The target is the bacterial molybdopterin synthase sulfur carrier subunit, which delivers sulfur during molybdenum cofactor synthesis.

Target sequence: MADTATVRIPTPLRTLTGGQDEVKAAGGTVGELIENLEKSYPGIRDRLLDEKGVRRFVNIFVGDEDIRFLDGLKTPVKGGDQVAIVPAIAGG

Starting 66-residue minibinder: SGPYDQFLRLLEHLYRRLDDEEDREAVRDLIRRLRRSGASTAEEIWYEFIDDMDELERLMDIVDNQ

Backbone model:
């Protein structure tokens, strides 16, 4: 449990997580966490990432901070952290 | 002021900036779908357009690189 974060899953993605609104995932960075989510929930990575990184229509928060204002996919994640996947509708 | 208005403004921005007629028509179709969808929250809009994200991102890339 020391290296797992709680990941909040938005409603449109819950078909991939078996209906779960929160899941646990390991990873020292957001990028690693997403790759580990893909192992457990195939298809979820492609909903979050494209060739350029985090999709324009997805925001990812560690705690209250959008990772775009931190280190992006290299943003550190510690055990017990809250990570939120949030639909974004204003591209940018 | 909310998510609907924000997304509509994005689509209108794309329409005004795109040069290709097929791309402009694609955006017009997205605006029509948005208006008739009943979606108002970010999650509802995302659910409505989840299968159009690759196309939207492509169109945004075109406008951003003009």
């Amino acid at each position: 449990m020391a290296d797992t974060a709680t990941v909040r899953i938005p409603t449109p993605l819950r078909t991939l997580t078996g209906g779960q609104d929160e899941v646990k995932a390991a990873g020292g960075t957001v990028g690693e966490l997403i790759e580990n989510l893909e192992k457990s929930y195939p298809g979820i990575r492609d909903r979050l990432l494209d060739e350029k990184g985090v999709r324009r229509f997805v925001n990812i928060f560690v705690g209250d901070e959008d990772i775009r204002f931190l280190d992006g996919l290299k943003t550190p994640v510690k055990g017990g952290d809250q990570v939120a996947i949030v639909p974004a509708i204003a591209g940018g | 002021s909310g998510p609907y208005d924000q997304f509509l403004r994005l689509l209108e921005h794309l329409y005004r900036r795109l040069d290709d007629e097929e791309d402009r028509e694609a955006v017009r179709d997205l605006i029509r779908r948005l208006r008739r969808s009943g979606a108002s929250t970010a999650e509802e809009i995302w659910y409505e357009f989840i299968d159009d994200m690759d196309e939207l991102e492509r169109l945004m890339d075109i406008v951003d690189n003009q």

The target's site combines a largely nonpolar patch (Thr11, Pro12, Leu13, Phe57, Pro87 and the tail around Ile89) with basic Arg47, Lys52, Arg55 and Arg56. All structures and binding outcomes here are computed, not measured. Each design modifies the current lead, initially the starting binder.

The first design combines F7K, L10M and Y47K, replacing residues that touch target Ile89, Phe57 and Pro12, respectively. How does it compare with the starting binder? It is predicted to bind better and becomes the current lead. The new side chains keep those partners, and binder Met53 gains packing against target Arg47 and Arg55. That may help, but no single substitution can be credited.

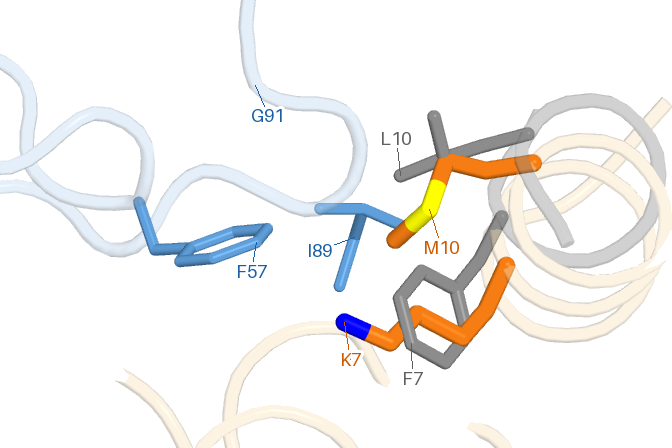
L10M and F7K near target Phe57, Ile89 and Gly91, with old side chains gray, new ones orange and target residues blue. Only one of the repeated predictions is pictured each time, with dashes for its possible hydrogen bonds; the discussion ignores those that don't recur across predictions.

Binder Gln6 only grazes target Ile89. Does Q6W enhance affinity? No, predicted affinity is greatly diminished, and no reliable binding arrangement emerges. Tryptophan may be too bulky beside the target's tail.

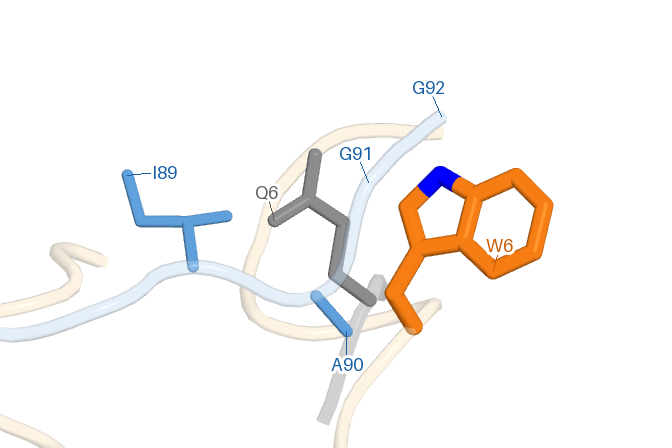
Q6W beside target Ile89 through Gly92.

K7G, L56I and E57P replace residues contacting target Ile89, Phe57 and the Arg55–Phe57 stretch, respectively. Does binding rise? No, predicted binding falls steeply, leaving the binder's placement uncertain. Proline cannot keep the salt bridge to target Arg55, and both it and glycine may destabilize their helices.

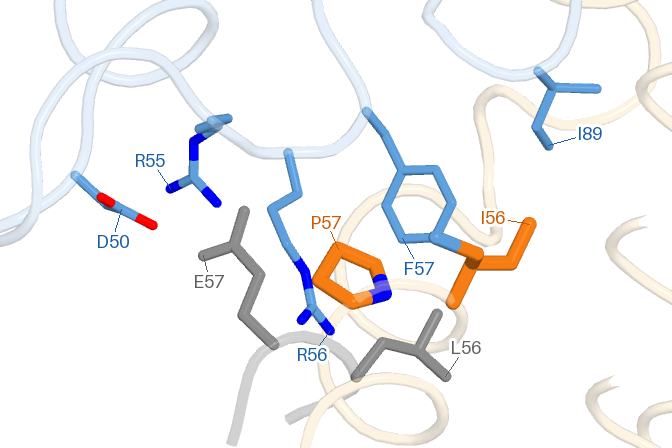
E57P and L56I near target Arg55, Arg56 and Phe57.

Binder Asp54 forms a salt bridge with target Arg55. Which way does D54F shift affinity? Sharply downward, in the prediction, with no convincing complex. An uncharged ring probably cannot replace the charge pair.

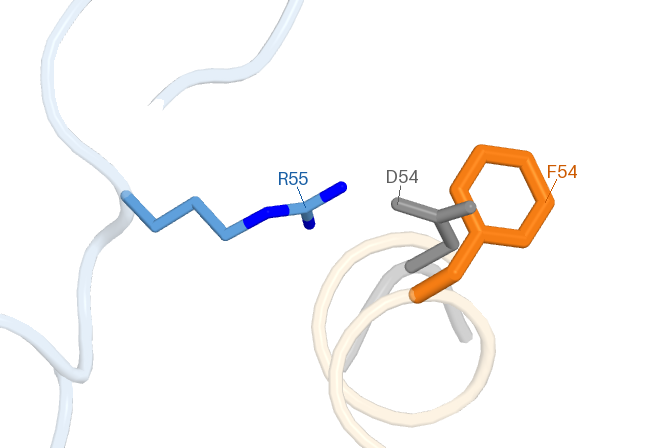
D54F beside target Arg55.

D54Y replaces the same partner of target Arg55. Does this design bind less well than the current lead? Yes, it is expected to bind far less well, and its position is unresolved. Adding a hydroxyl to the ring apparently does not compensate for the missing charge.

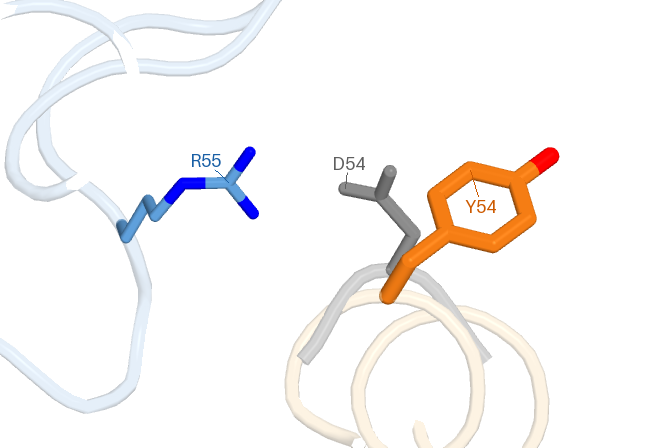
D54Y beside target Arg55.

E43R, D54E and D61L alter a hydrogen bond to target Thr11, the bridge to Arg55, and bridges to Lys52 and Arg56, respectively. How does binding compare? It is predicted to be much worse, without a dependable docking arrangement. Losing negative charge and adding arginine plausibly suits this basic site poorly.

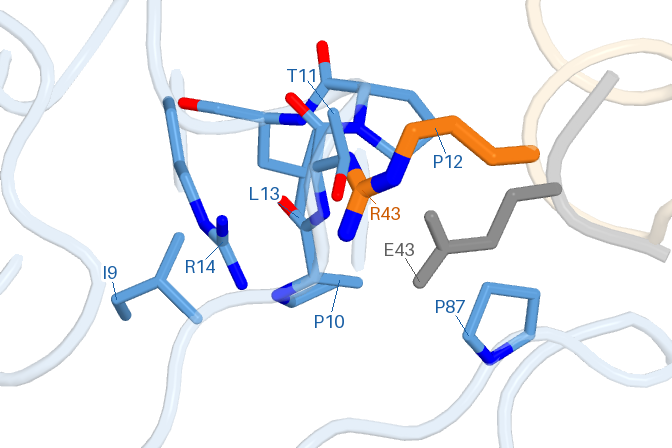
E43R overlaid on the earlier design's pose, near target Thr11, Pro12 and Arg14.

Binder Asp61 pairs with target Lys52 and Arg56. Does D61P enhance affinity? No, computed affinity is severely diminished, and the interface is undefined. Proline removes the charge and may also distort helix 4.

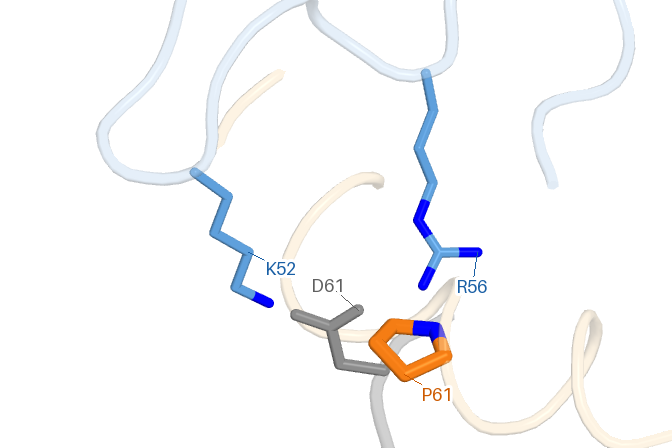
D61P overlaid on the earlier design's pose, near target Lys52 and Arg56.

Binder Leu56 rests against target Phe57. Does binding rise after L56F? No, it is predicted to fall sharply, with no settled placement. Aromatic rings can pack well together, but this space may be too tight for another.

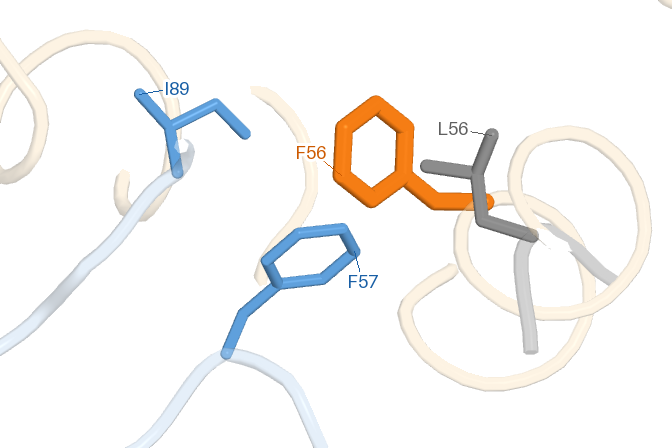
L56F near target Phe57 and Ile89.

L56I changes the same contact with target Phe57. Which way does affinity move? Downward, according to the prediction. Isoleucine still reaches that ring, so the contacts do not explain the loss. Leucine's shape may simply fit better than either replacement.

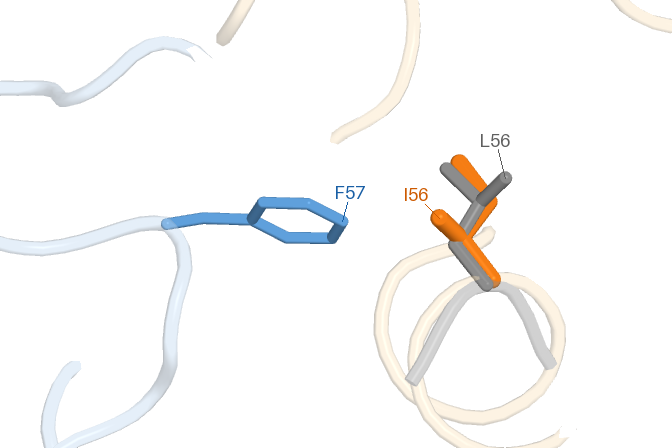
L56I beside target Phe57.

Binder Ile45 touches target Ile89, while binder Met53 lies against target Arg47, Arg55 and Phe57, beside the bridge from binder Asp54. Does the design with I45T, M53I and D54A bind less well? Yes, far less well by prediction, with no trustworthy complex. Poorer packing and lost charge could both contribute.

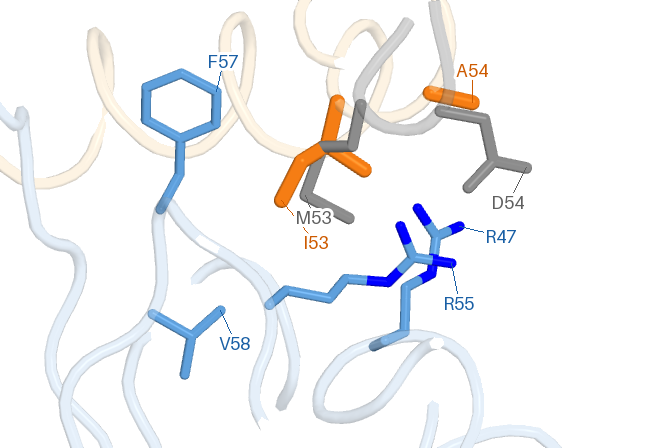
M53I and D54A near target Arg47, Arg55 and Phe57.

M10L, L34F and E43D change a neighbor of target Phe57, a helix 2 residue without lasting target contact, and the partner of target Thr11. How does this design compare? Modelled binding is much worse, and its geometry is uncertain. A larger residue in helix 2 might disturb the binder's fold, but the effects cannot be separated.

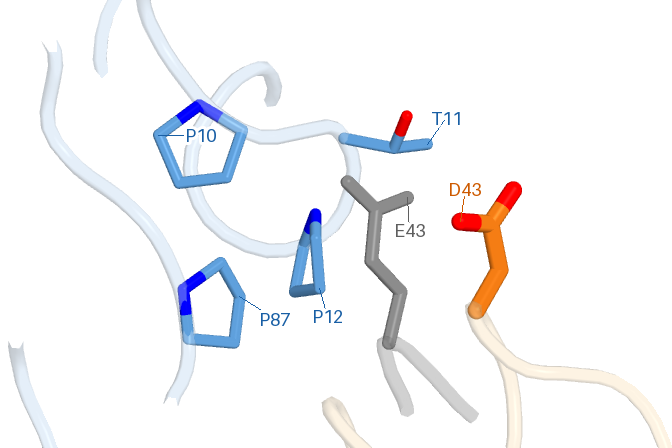
E43D overlaid on the earlier design's pose, near target Thr11 and Pro12.

Binder Ile50 leans on target Arg47, and binder Asp61 and Asp64 both pair with target Arg56. Do I50S, D61W and D64Y enhance affinity? No, predicted affinity is greatly diminished, with no clear binding mode. Trading acids for bulky rings probably sacrifices attraction, while serine offers little packing surface.

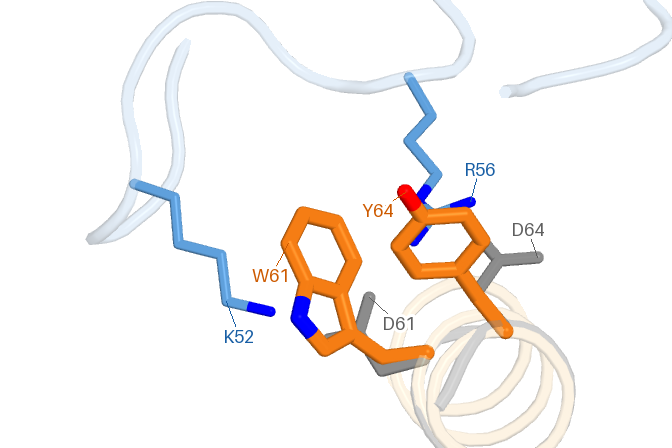
D64Y and D61W overlaid on the earlier design's pose, near target Lys52 and Arg56.

I50Q changes the contact with target Arg47, while D54Q and E57D change the acids that pair with target Arg55. Does binding rise? No, computed binding falls heavily, and the binder cannot be placed reliably. Glutamine lacks charge, and aspartate may be too short to preserve glutamate's contacts.

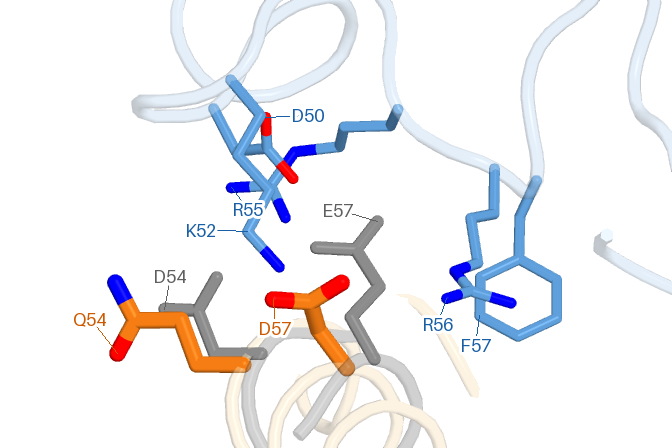
E57D and D54Q overlaid on the earlier design's pose, near target Arg55, Arg56 and Phe57.

Binder Glu43 hydrogen-bonds to target Thr11 and touches target Pro12. Which way does E43I shift affinity? Predicted affinity moves downward. Isoleucine packs against target Pro12 and Pro87, but the hydrogen bond disappears, as does packing between binder Trp46 and target Phe57. Nonpolar contact here seems a poor exchange for the polar bond.

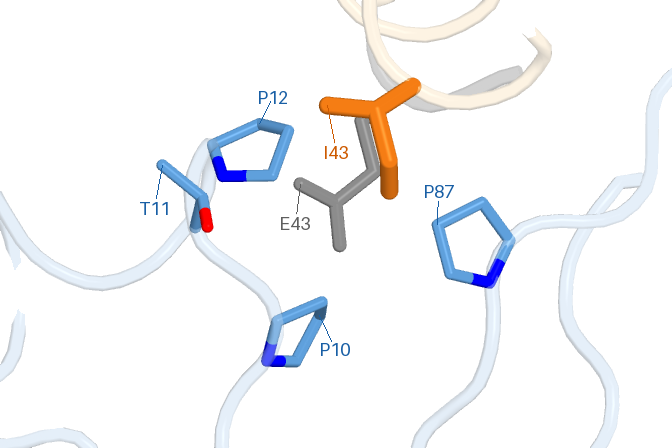
E43I near target Thr11, Pro12 and Pro87.

Ile50, in a binder loop, touches target Arg47. Does the I50M design bind less well? No, it is predicted to bind better and becomes the current lead. Met50 keeps that packing and adds a backbone hydrogen bond to the same arginine, perhaps because an unbranched side chain lets the loop settle. Binder Met10 also reaches target Ala90, although binder Trp46 loses its packing against target Phe57.

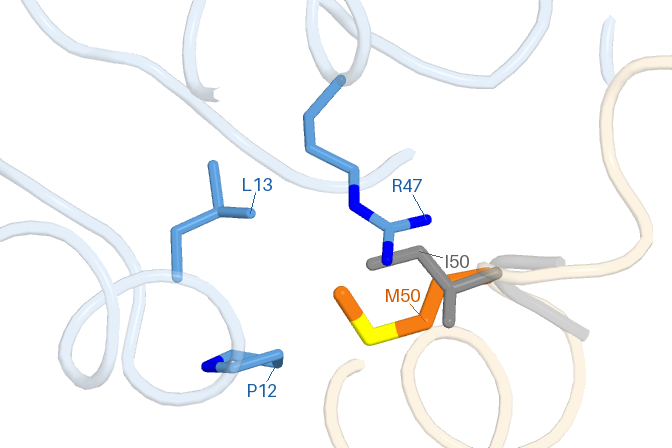
I50M near target Pro12, Leu13 and Arg47.

Binder Ala42 touches target Ile89, binder Met50 holds target Arg47, and binder Met60 spans target Arg56, Phe57 and Gly91. Following A42M, M50L and M60V, how does binding compare? It is predicted to be worse. Met42 adds target Pro87 and Leu50 keeps the loop's contacts, but Val60 reaches only target Arg56. Binder Met53 also leaves target Arg47, and binder Glu57 loses its hydrogen bond to the backbone of target Arg56. Valine's short reach is a plausible cause, though it is not tested alone.

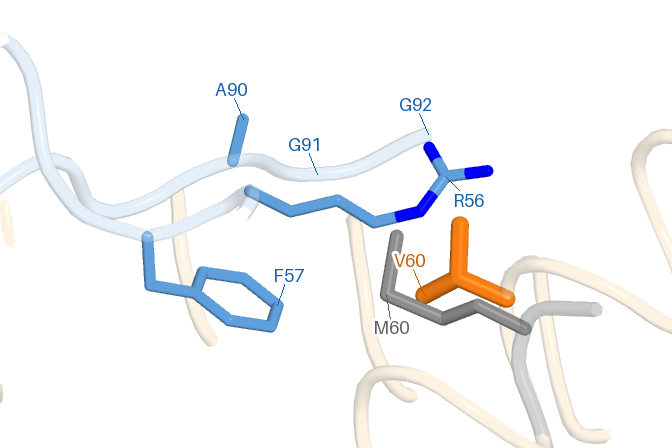
M60V near target Arg56, Phe57 and Gly91.

A42L, D54E and L56Y replace partners of target Ile89, Arg55 and Phe57, respectively. Is affinity enhanced? No, it is predicted to be far lower, with no credible bound arrangement. Every substitution adds size, so crowding is possible, and the tyrosine recalls L56F.

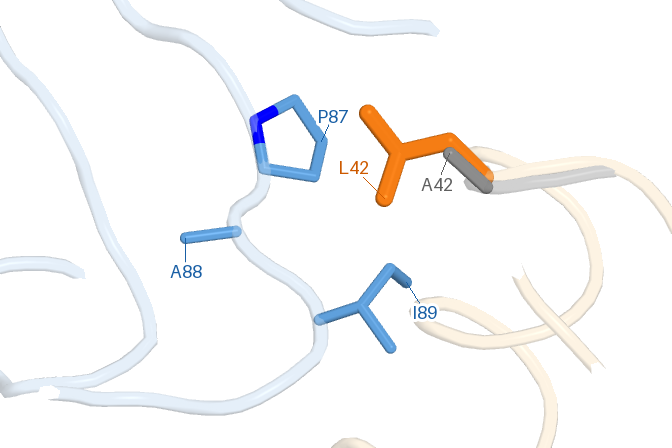
A42L overlaid on the earlier design's pose, near target Pro87, Ala88 and Ile89.

E43D, now alone, shortens the acid contacting target Thr11 and Pro12. Does binding rise? Yes, predicted binding rises, making this the current lead. Asp43 keeps the same hydrogen bond and packing, so the contacts do not explain the gain, though a shorter side chain may cost less to hold still. The earlier loss with E43D probably involved its companion substitutions.

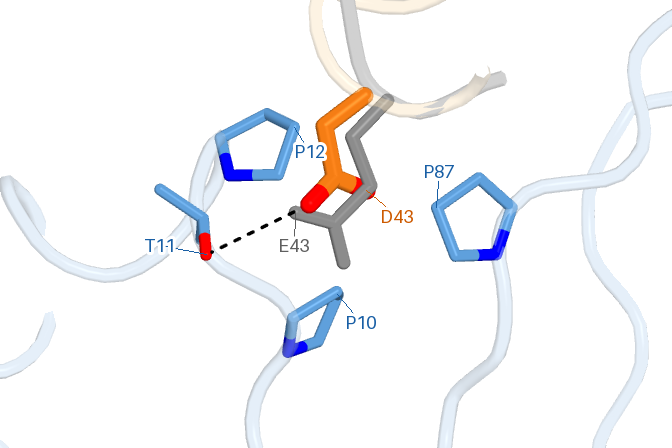
E43D near target Thr11, Pro12 and Pro87.

Binder Lys7 now hydrogen-bonds to the backbone of target Ile89, binder Met10 touches target Phe57 and Ala90, and binder Met53 meets target Arg47, Arg55 and Phe57. Does the design with K7F, M10L and M53S bind less well? Yes, it is expected to bind far less well. Phe7 keeps its packing without the hydrogen bond, Leu10 loses target Ala90, and Ser53 only brushes target Arg55. Since the first two restore starting residues, M53S is a natural suspect, but all three may contribute.

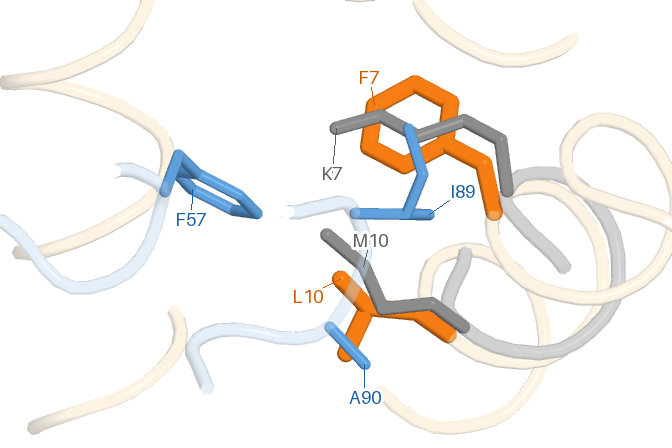
M10L and K7F near target Phe57, Ile89 and Ala90.

The best design carries F7K, L10M, E43D, Y47K and I50M. It is predicted to bind far better than the starting binder, through a confidently modelled interface.

Final sequence: SGPYDQKLRMLEHLYRRLDDEEDREAVRDLIRRLRRSGASTADEIWKEFMDDMDELERLMDIVDNQ

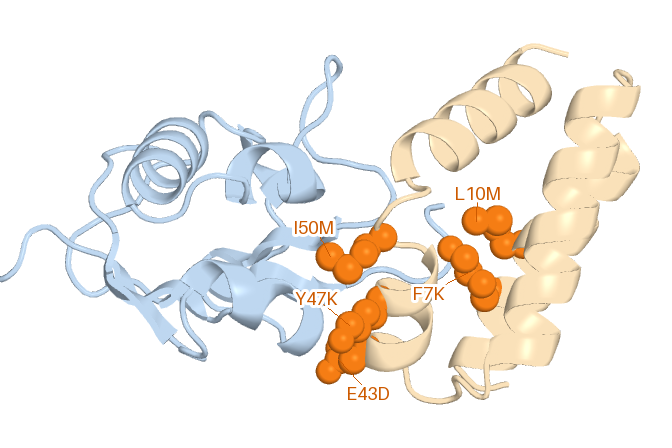
The final complex, with the target pale blue, the binder pale orange and side chains that differ from the start as orange spheres.

The predictions favor a binder with closely fitted nonpolar packing bordered by acids. Binder Met10, Met53, Leu56 and Met60 surround target Phe57, while binder Lys7, Ala42 and Ile45 hold target Ile89. Binder Trp46 covers target Pro12, Leu13 and Pro87 and hydrogen-bonds to the target backbone at Phe57, although no substitution tests it.

For the target's Arg47, Lys52, Arg55 and Arg56, the favored design supplies acids at binder positions 51, 54, 57, 61 and 64. The predictions also prefer a short acid at binder position 43, facing target Thr11, and a flexible methionine at 50, facing target Arg47. They argue against replacing the helix 4 acids with aromatic rings or proline, reshaping binder Leu56 and, less certainly, shortening the methionines at binder positions 53 and 60.